# Shaping a minibinder for a CheY-like receiver

The target, a CheY-like receiver from an unclassified Magnetospirillum: MHTTPLKVIIVDDSIITVKKLTVLMEGLGHQVVATVSNGLDAIEAYRRHQPDLMTMDISLPDMDGMTATARIVAEFPAARIMMVTSHGQERMVIDSLDAGAKGYVLKPVRIEKLSDMIAKIMERAP

The starting minibinder: EEEEEEEERRQKRRIARFYRILLKRLKMDTRELRRLRREGENDEEIERIKENIEILRDWLYQLAYDNDLDYKEVEEVEEELEEQ

Predicted starting complex, target first:
């Protein structure tokens, strides 16, 4: 049942995107336990909070989101990281799979697509 | 109206390209999985590739469903894996 509350971390350097994703996650019944705006902070936030799900923007100011994803997955093999991408970044979704990402959503994020992708990610064994 | 139709066509082309990229990766991972099974070693790598194949399949089916694309090639790749 996908209505189980998840602890979520949002990684994005756009305040508008963070606010939108926060509203969407809360609307789905999940708890946003941290929001961070760069890759190094994402790694530290994962260590601190051990969330059920992390969203990761591909473009971050200090490293690309794939690098942050790979570092988190190397330390936490069960990590469930969903990439947040823009049109034109579709090739990078493939690279994100190699980094250990379990899903993706395209901007602008729609609640239906977010909900469907979360369900697919959570159904798979870590 | 004509600009809106052109944007829709550009979006469809981007989605089709993305679909083909994902499908190419699925075929590559499927071949690698078959190779590793024949060698009979490295269970950890086999499980990693199996997980990636499941993820790619889910992404391809959803993308095809959302955009009314033909997913026959995804089915063909799955049949090839089952034949082993």
């Amino acid at each position: 049942m996908h209505t189980t509350p998840l602890k979520v971390i949002i990684v994005d350097d756009s305040i508008i995107t963070v606010k939108k994703l926060t509203v969407l996650m809360e609307g789905l019944g999940h708890q946003v336990v941290a929001t961070v705006s760069n890759g190094l902070d994402a790694i530290e936030a994962y260590r601190r909070h051990q969330p059920d799900l992390m969203t990761m923007d591909i473009s971050l100011p200090d490293m690309d989101g794939m690098t942050a994803t790979a570092r988190i997955v190397a330390e936490f093999p069960a990590a469930r990281i969903m990439m947040v991408t823009s049109h034109g970044q579709e090739r990078m979704v493939i690279d994100s799979l190699d980094a250990g990402a379990k899903g993706y959503v395209l901007k602008p994020v729609r609640i239906e697509k977010l909900s469907d992708m979360i369900a697919k990610i959570m159904e798979r064994a870590p | 109206e004509e600009e809106e139709e052109e944007e829709e066509r550009r979006q469809k082309r981007r989605i089709a390209r993305f679909y083909r990229i994902l499908l190419k990766r699925l075929k590559m991972d499927t071949r690698e999985l078959r190779r590793l099974r024949r060698e009979g070693e490295n269970d950890e790598e086999i499980e990693r590739i199996k997980e990636n194949i499941e993820i790619l399949r889910d992404w391809l089916y959803q993308l095809a469903y959302d955009n009314d694309l033909d997913y026959k090639e995804v089915e063909e790749v799955e049949e090839e894996l089952e034949e082993q």

The binder's first helix lies along target His87, Glu90, Val93, Ile94 and Asp98. Its second crosses Leu97 and the strand containing Tyr104, reaching Lys102, Lys113 and Arg124. The binder has 84 residues, so every higher number here belongs to the target.

All structures and outcomes are computed, with each design judged at its predicted interface, and none is measured. Each mutant is built on the reference, the best design so far.

## 1. N52V+I55W

Binder Asn52 and Ile55 both touch target Leu97, and Ile55 also meets Lys102 and Arg124. What do more hydrophobic surface and more bulk do here?

Prediction: Predicted affinity decreases sharply, and no reliable complex emerges. Tryptophan may be too large for this spot, though valine could share the blame. The starting design remains the reference.

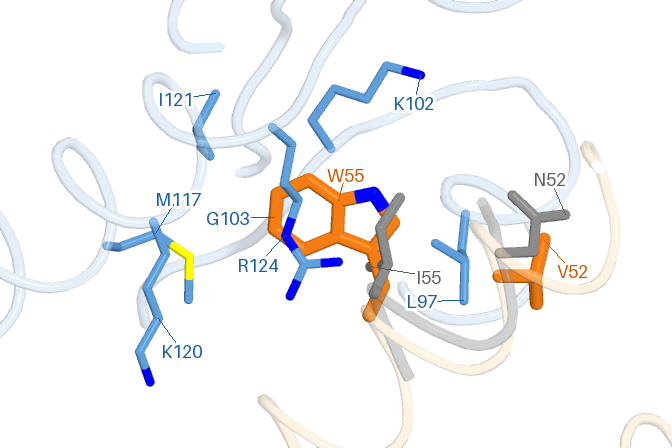
I55W and N52V near Leu97, Lys102 and Arg124, with old side chains gray, new ones orange and target residues blue. Dashes in these pictures mark polar contacts in a single prediction; the description keeps to bonds found in a majority of the models.

## 2. I21L+Q62L

Binder Ile21 rests against target Arg91 and Ile94, while Gln62 only grazes Lys120. How do two leucines compare?

Prediction: This is a far better predicted binder and becomes the reference. Leu21 keeps only Ile94, but Leu62 settles against Asp116, Met117 and Lys120. Binder Trp59 gains a hydrogen bond to the Lys102 backbone, while Asp66 loses its salt bridge with Lys113. Covering methionine and the lysine's hydrocarbon stem plausibly drives the gain, although neither substitution is tested alone.

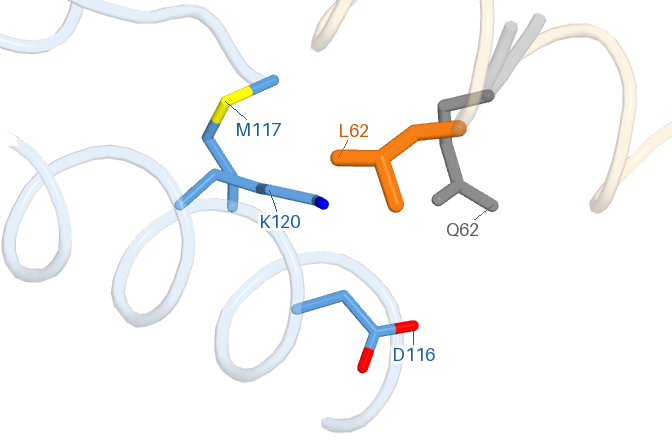
Q62L beside target Asp116, Met117 and Lys120.

## 3. F18W+L22M+W59Y

Binder Phe18 touches target Glu90, Val93 and Tyr104, and Leu22 touches Ile94. Trp59 spans Val93, Lys102 through Tyr104, and Met117. What happens when bulk moves between the helices?

Prediction: Predicted affinity falls steeply, so the reference stays. The binder shifts, with Trp18 moving to Glu90 and Arg91 and Met22 spreading over Glu90, Val93 and Ile94. Tyr59 retains only Val93 and Tyr104, without the backbone hydrogen bond, and Leu62 leaves Asp116 and Met117. The reshaped core probably seats less well.

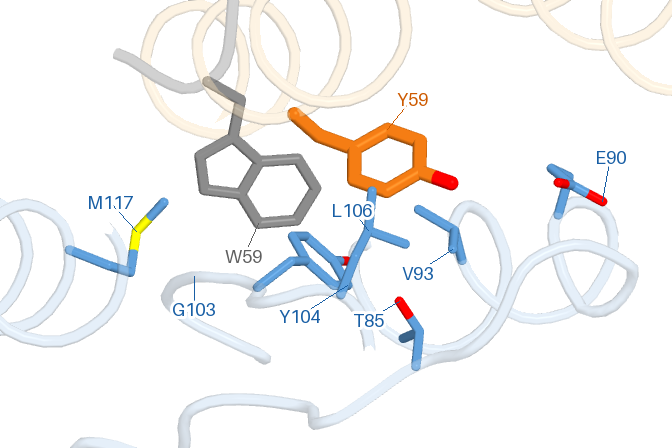
W59Y among target Val93, Gly103, Tyr104 and Met117.

## 4. R14H+F18L

Binder Arg14 lightly brushes target His87 and Glu90, while Phe18 covers Glu90, Val93 and Tyr104. What is the effect of shrinking both?

Prediction: Predicted affinity is essentially unchanged, and the reference is kept. Leu18 reaches the same partners, suggesting that an aromatic ring is optional. His14 hydrogen-bonds to Glu90 and the Gly88 backbone, and binder Arg17 pairs with Glu90, but Arg25 slips off Ile94.

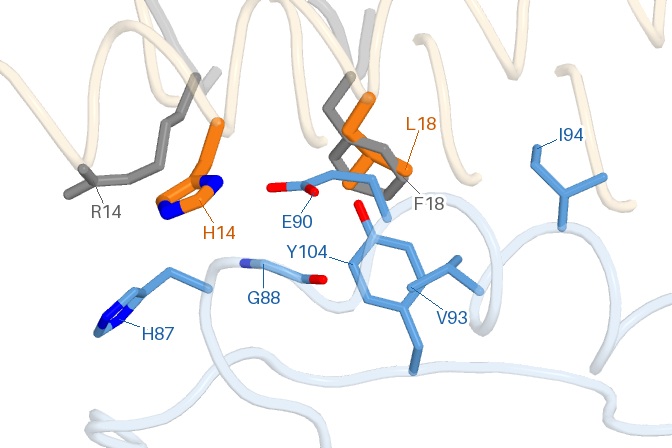
F18L and R14H near target His87, Glu90, Val93 and Tyr104.

## 5. I55V+L62K

Binder Ile55 contacts target Leu97, Lys102 and Arg124, and Leu62 contacts Asp116, Met117 and Lys120. How does a shorter side chain fare alongside a new positive charge?

Prediction: The mutant is a much poorer predicted binder and is set aside. Lys62 forms a salt bridge with Asp116 but abandons Met117 and Lys120, and Val55 loses Lys102. An exposed ion pair seems not to repay the lost packing.

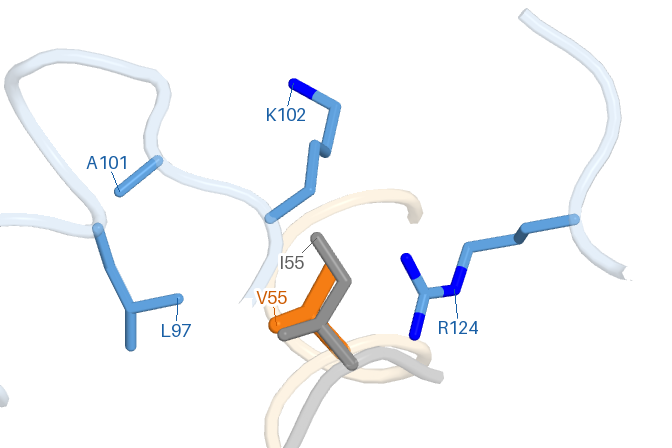
I55V near target Leu97, Lys102 and Arg124.

## 6. L21F+N52Q+E54P+D58P

Binder Leu21 touches target Ile94, and Asn52 touches Leu97. Glu54 skims Arg124, while Asp58 forms a salt bridge with it and leans on Lys120. What follows from enlarging the first two and making the others proline?

Prediction: Predicted affinity drops heavily, with no dependable placement on the target. Proline lacks the backbone NH that a helix needs, so two of them likely disrupt the second helix, obscuring the other substitutions' effects. The reference stands.

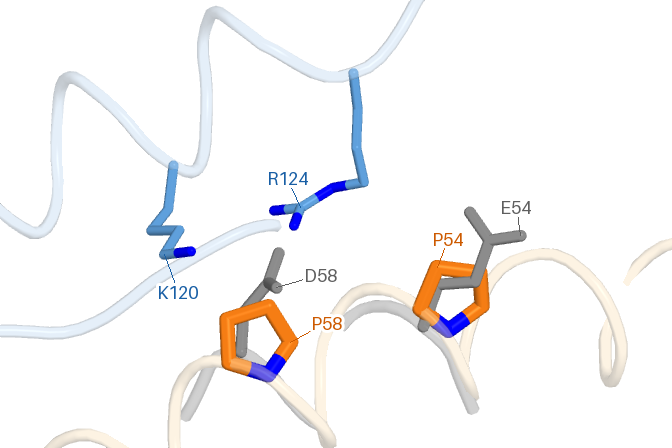
D58P and E54P near target Lys120 and Arg124, overlaid on the reference's pose.

## 7. F18L+D66H+V74I

Binder Phe18 meets target Glu90, Val93 and Tyr104. Asp66 touches Lys113 but sits near the like-charged Asp116, and Val74 has no lasting target contact. What does this trio do?

Prediction: Predicted affinity increases, and all three substitutions enter the reference. His66 keeps Lys113 and hydrogen-bonds to Asp116. Leu18 adds Leu106, binder Arg14 pairs with Glu90, and Ile74 stays off the interface. Since F18L brought no net gain in mutant 4, relieving the repulsion at position 66 is a likely, though unisolated, explanation.

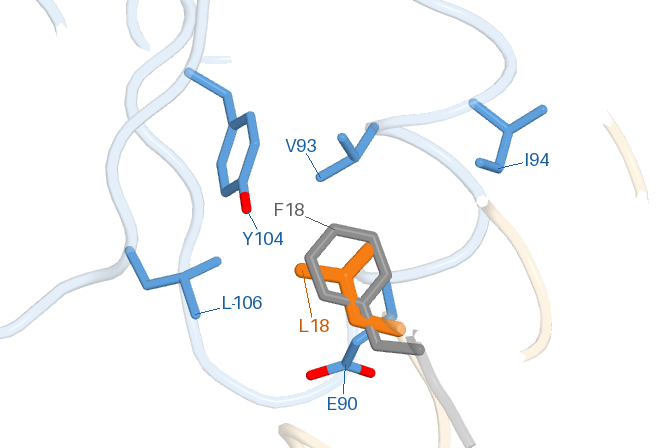
F18L among target Glu90, Val93, Tyr104 and Leu106.

## 8. R10E+R14H+E51A+E54G

Binder Arg10 touches target His87. Arg14 contacts His87, Leu106 and the Lys107 backbone and pairs with Glu90. Glu51 and Glu54 form salt bridges with Lys102 and Arg124, respectively. How much do these charges matter?

Prediction: The mutant is a comparable predicted binder, leaving the reference in place. Glu10 and Ala51 lose contact, but His14 hydrogen-bonds to Glu90 and the Gly54 backbone to Arg124. These peripheral salt bridges appear replaceable, perhaps because water competes for them.

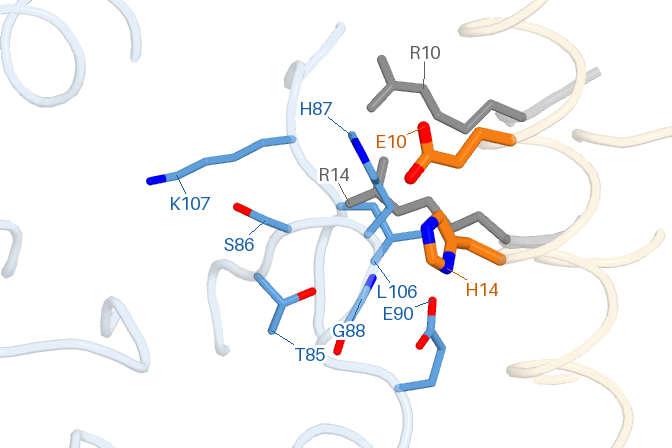
R14H and R10E near target His87, Glu90, Leu106 and Lys107.

## 9. E1N+R10E+R14H

Binder Glu1 lies off the interface, Arg10 touches target His87, and Arg14 reaches His87, Glu90, Leu106 and Lys107. What if these change while the second helix keeps its acids?

Prediction: Predicted affinity holds level, and nothing is carried forward. Asn1 and Glu10 make no stable contact, His14 again bonds to Glu90, and binder Ile15 picks up His87. This edge apparently accepts several arrangements.

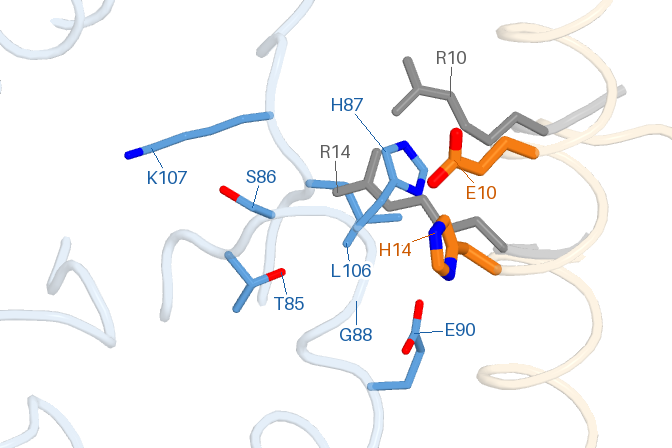
R14H and R10E beside target His87, Gly88 and Glu90.

## 10. L18K+E51Q+W59F

Binder Leu18 covers target Glu90, Val93, Tyr104 and Leu106, and Glu51 pairs with Lys102. Trp59 lies between Leu97 and Met117, bonded to the Lys102 backbone. How do lysine, glutamine and phenylalanine serve instead?

Prediction: A far poorer predicted binder results, with no trustworthy pose, and the reference is retained. Lysine would bring charge into a mostly hydrophobic patch, and phenylalanine cannot donate tryptophan's hydrogen bond. Either seems likelier to matter than Glu51, whose removal mutant 8 tolerates.

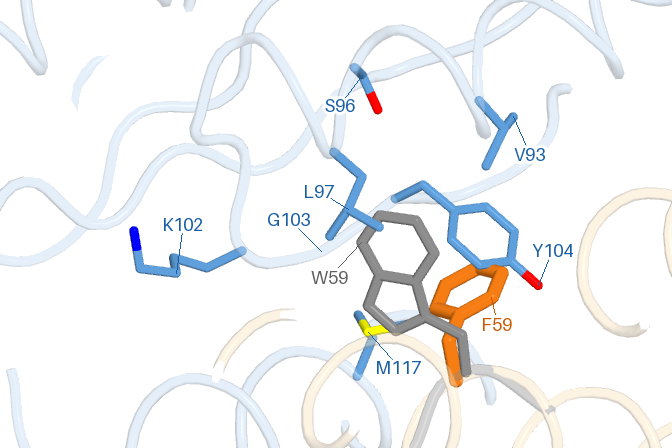
W59F near target Val93, Leu97, Lys102 and Tyr104, overlaid on the reference's pose.

## 11. E5T+E44K

Neither binder Glu5 nor Glu44 makes sustained contact with the target. Does making the binder less negative matter?

Prediction: Predicted affinity stays about the same, as might be expected when Thr5 and Lys44 also remain off the interface. The reference is unchanged.

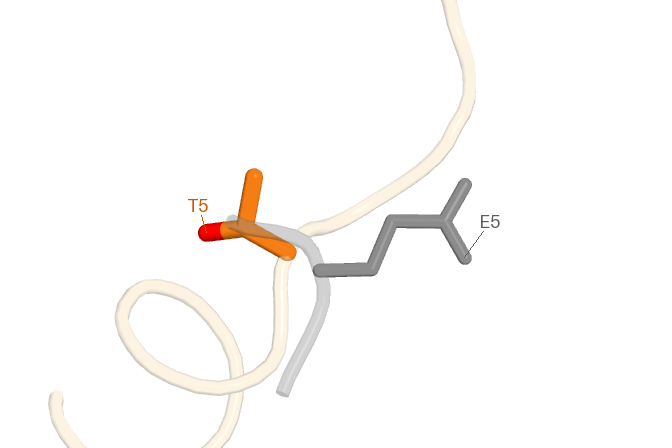
E5T, with no target residue close enough to draw.

## 12. R14I+R17N+R25G

Binder Arg14 and Arg17 both pair with target Glu90. Arg25 pairs with Asp98 and lies across Ile94 and Leu97. What comes of replacing all three?

Prediction: Predicted affinity decreases greatly, and the binder finds no convincing position. The first helix loses its positive partners for both acids, and glycine may also loosen it. The individual costs cannot be separated, and the reference stays.

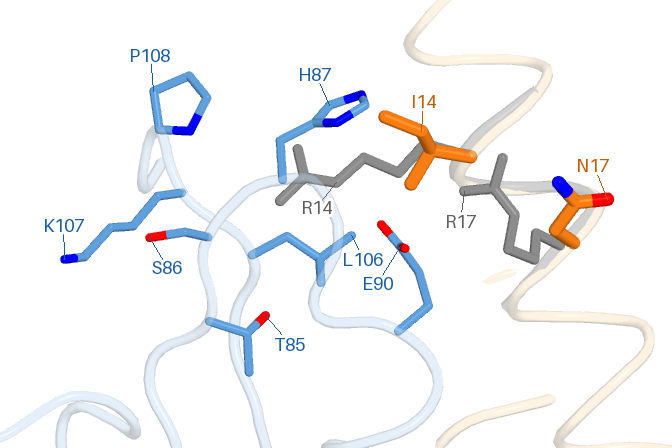
R14I and R17N near target His87, Glu90 and Leu106, overlaid on the reference's pose.

## 13. W59L+L63M+H66K

Binder Trp59 contacts target Val93, Leu97, Lys102 through Tyr104, and Met117. Leu63 grazes Tyr104, and His66 touches Lys113 and bonds to Asp116. How does a set without rings perform?

Prediction: This is a much poorer predicted binder, with an uncertain placement, and it is dropped. Leucine probably cannot match tryptophan's broad surface and lacks its hydrogen-bond donor. Lys66 might also repel Lys113.

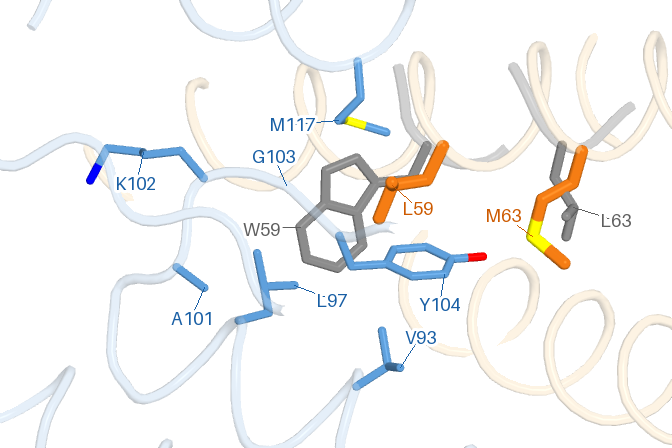
W59L and L63M near target Val93, Leu97, Tyr104 and Met117.

## 14. R17K+E51R+Y65F

Binder Arg17 pairs with target Glu90, Glu51 pairs with Lys102, and Tyr65 just brushes Asp116. What does a charge reversal do alongside two conservative substitutions?

Prediction: There is little change in predicted affinity, so the reference holds. Lys17 touches Glu90 without a salt bridge, while Arg51 and Phe65 have no regular target partner. Again, the charge at position 51 appears dispensable.

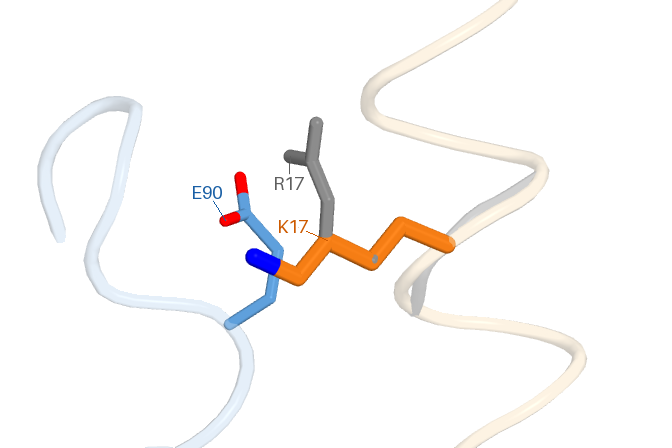
R17K beside target Glu90.

## 15. L22M+R25A

Binder Leu22 and Arg25 both touch target Ile94, and Arg25 also contacts Leu97 and pairs with Asp98. What do methionine and alanine make of this spot?

Prediction: Predicted affinity declines sharply, and the mutant is discarded. Ala25 loses contact, Met22 only skims Leu97, and the binder shifts, pulling Arg10 and Arg14 off His87. Arg25 may hold the helix in register, but L22M also accompanies the shift in mutant 3 and could contribute.

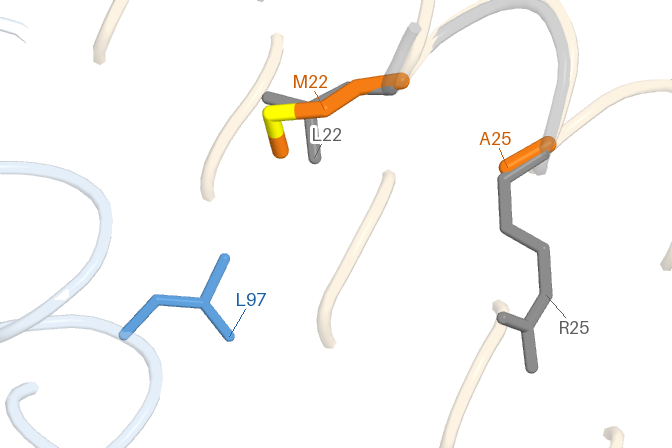
R25A and L22M near target Leu97, with the reference binder overlaid on the mutant's pose.

## 16. E3N+Q11E+R34A+E54D

Binder Glu3 and Arg34 lie off the interface, Gln11 now only grazes target Pro108, and Glu54 pairs with Arg124. What do these scattered substitutions add up to?

Prediction: The mutant is a better predicted binder and becomes the reference. Asp54 keeps the salt bridge and adds a hydrogen bond from its backbone to Arg124. The other new residues make no lasting contact, and binder Arg14 loses its salt bridge with Glu90. The shorter acid may hold Arg124 more snugly, but the contacts do not fully explain the gain.

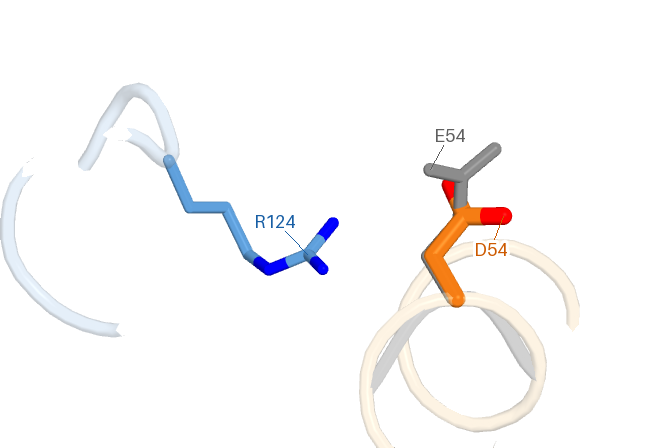
E54D beside target Arg124.

## 17. R25Y+D58E+L63T

Binder Arg25 touches target Ile94 and pairs with Asp98. Asp58 touches Lys120 and pairs with Arg124, and Leu63 brushes Tyr104. How do a ring, a longer acid and a small polar residue compare?

Prediction: Predicted affinity is far lower, no reliable pose appears, and the reference stays. Tyrosine cannot form the salt bridge with Asp98, and threonine may weaken the second helix. Glu58 preserves the charge, but its own effect is unknown.

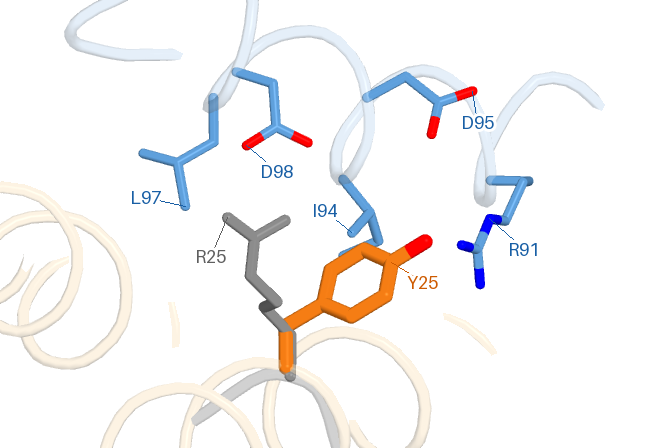
R25Y near target Ile94, Leu97 and Asp98, overlaid on the reference's pose.

## 18. L18A+I55W+L63V

Binder Leu18 covers target Glu90, Val93, Tyr104 and Leu106. Ile55 meets Leu97 and Arg124, and Leu63 skims Tyr104. What happens when one grows and two shrink?

Prediction: The result is a much poorer predicted binder with no credible docking position, so the reference is kept. Alanine likely leaves a gap, while Trp55, also present in mutant 1, may crowd the interface.

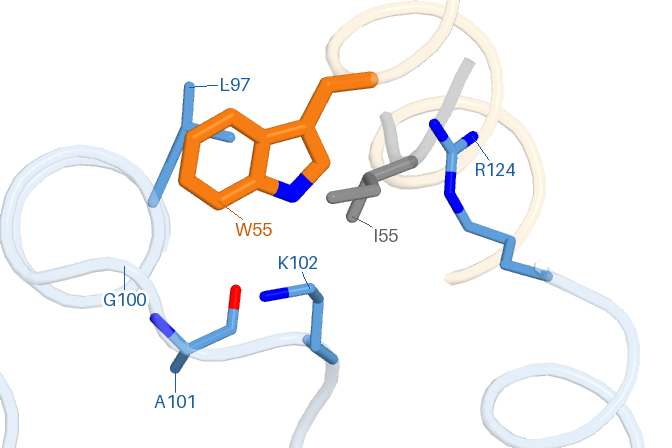
I55W near target Leu97, Lys102 and Arg124.

## What this target asks of a binder

The best design is mutant 16: EENEEEEERREKRRIARLYRLLLKRLKMDTRELARLRREGENDEEIERIKENIDILRDWLYLLAYHNDLDYKEIEEVEEELEEQ

It carries E3N+Q11E+F18L+I21L+R34A+E54D+Q62L+D66H+V74I. Its predicted affinity is far above that of the start, and its interface is modelled with confidence.

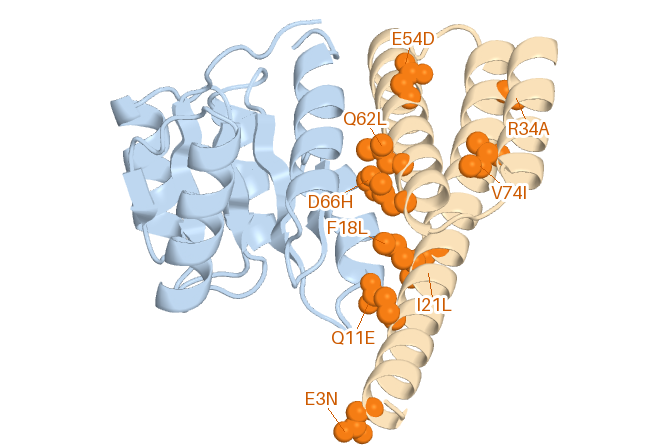
The final complex, with the target pale blue, the binder pale orange and side chains that differ from the start as orange spheres.

The predictions favor a hydrophobic center with fitted side chains. Binder Trp59 spans target Val93, Leu97, Tyr104 and Met117 and bonds to the Lys102 backbone. Around it, they favor leucine or phenylalanine at 18, leucines at 21 and 22 against Ile94, isoleucine at 55 against Leu97, and leucine at 62 against Met117.

At the rim, they favor binder Arg25 opposite target Asp98, aspartates at 54 and 58 beside Arg124, and histidine at 66 near Asp116. Position 14 accepts arginine or histidine beside Glu90, while 10 and 51 tolerate charge reversal.

The predictions disfavor mutants that replace Trp59 or Arg25, put lysine at 18 or 62, enlarge 55 to tryptophan, or place prolines in the second helix. Each of these substitutions comes with others, so its individual cost remains an inference.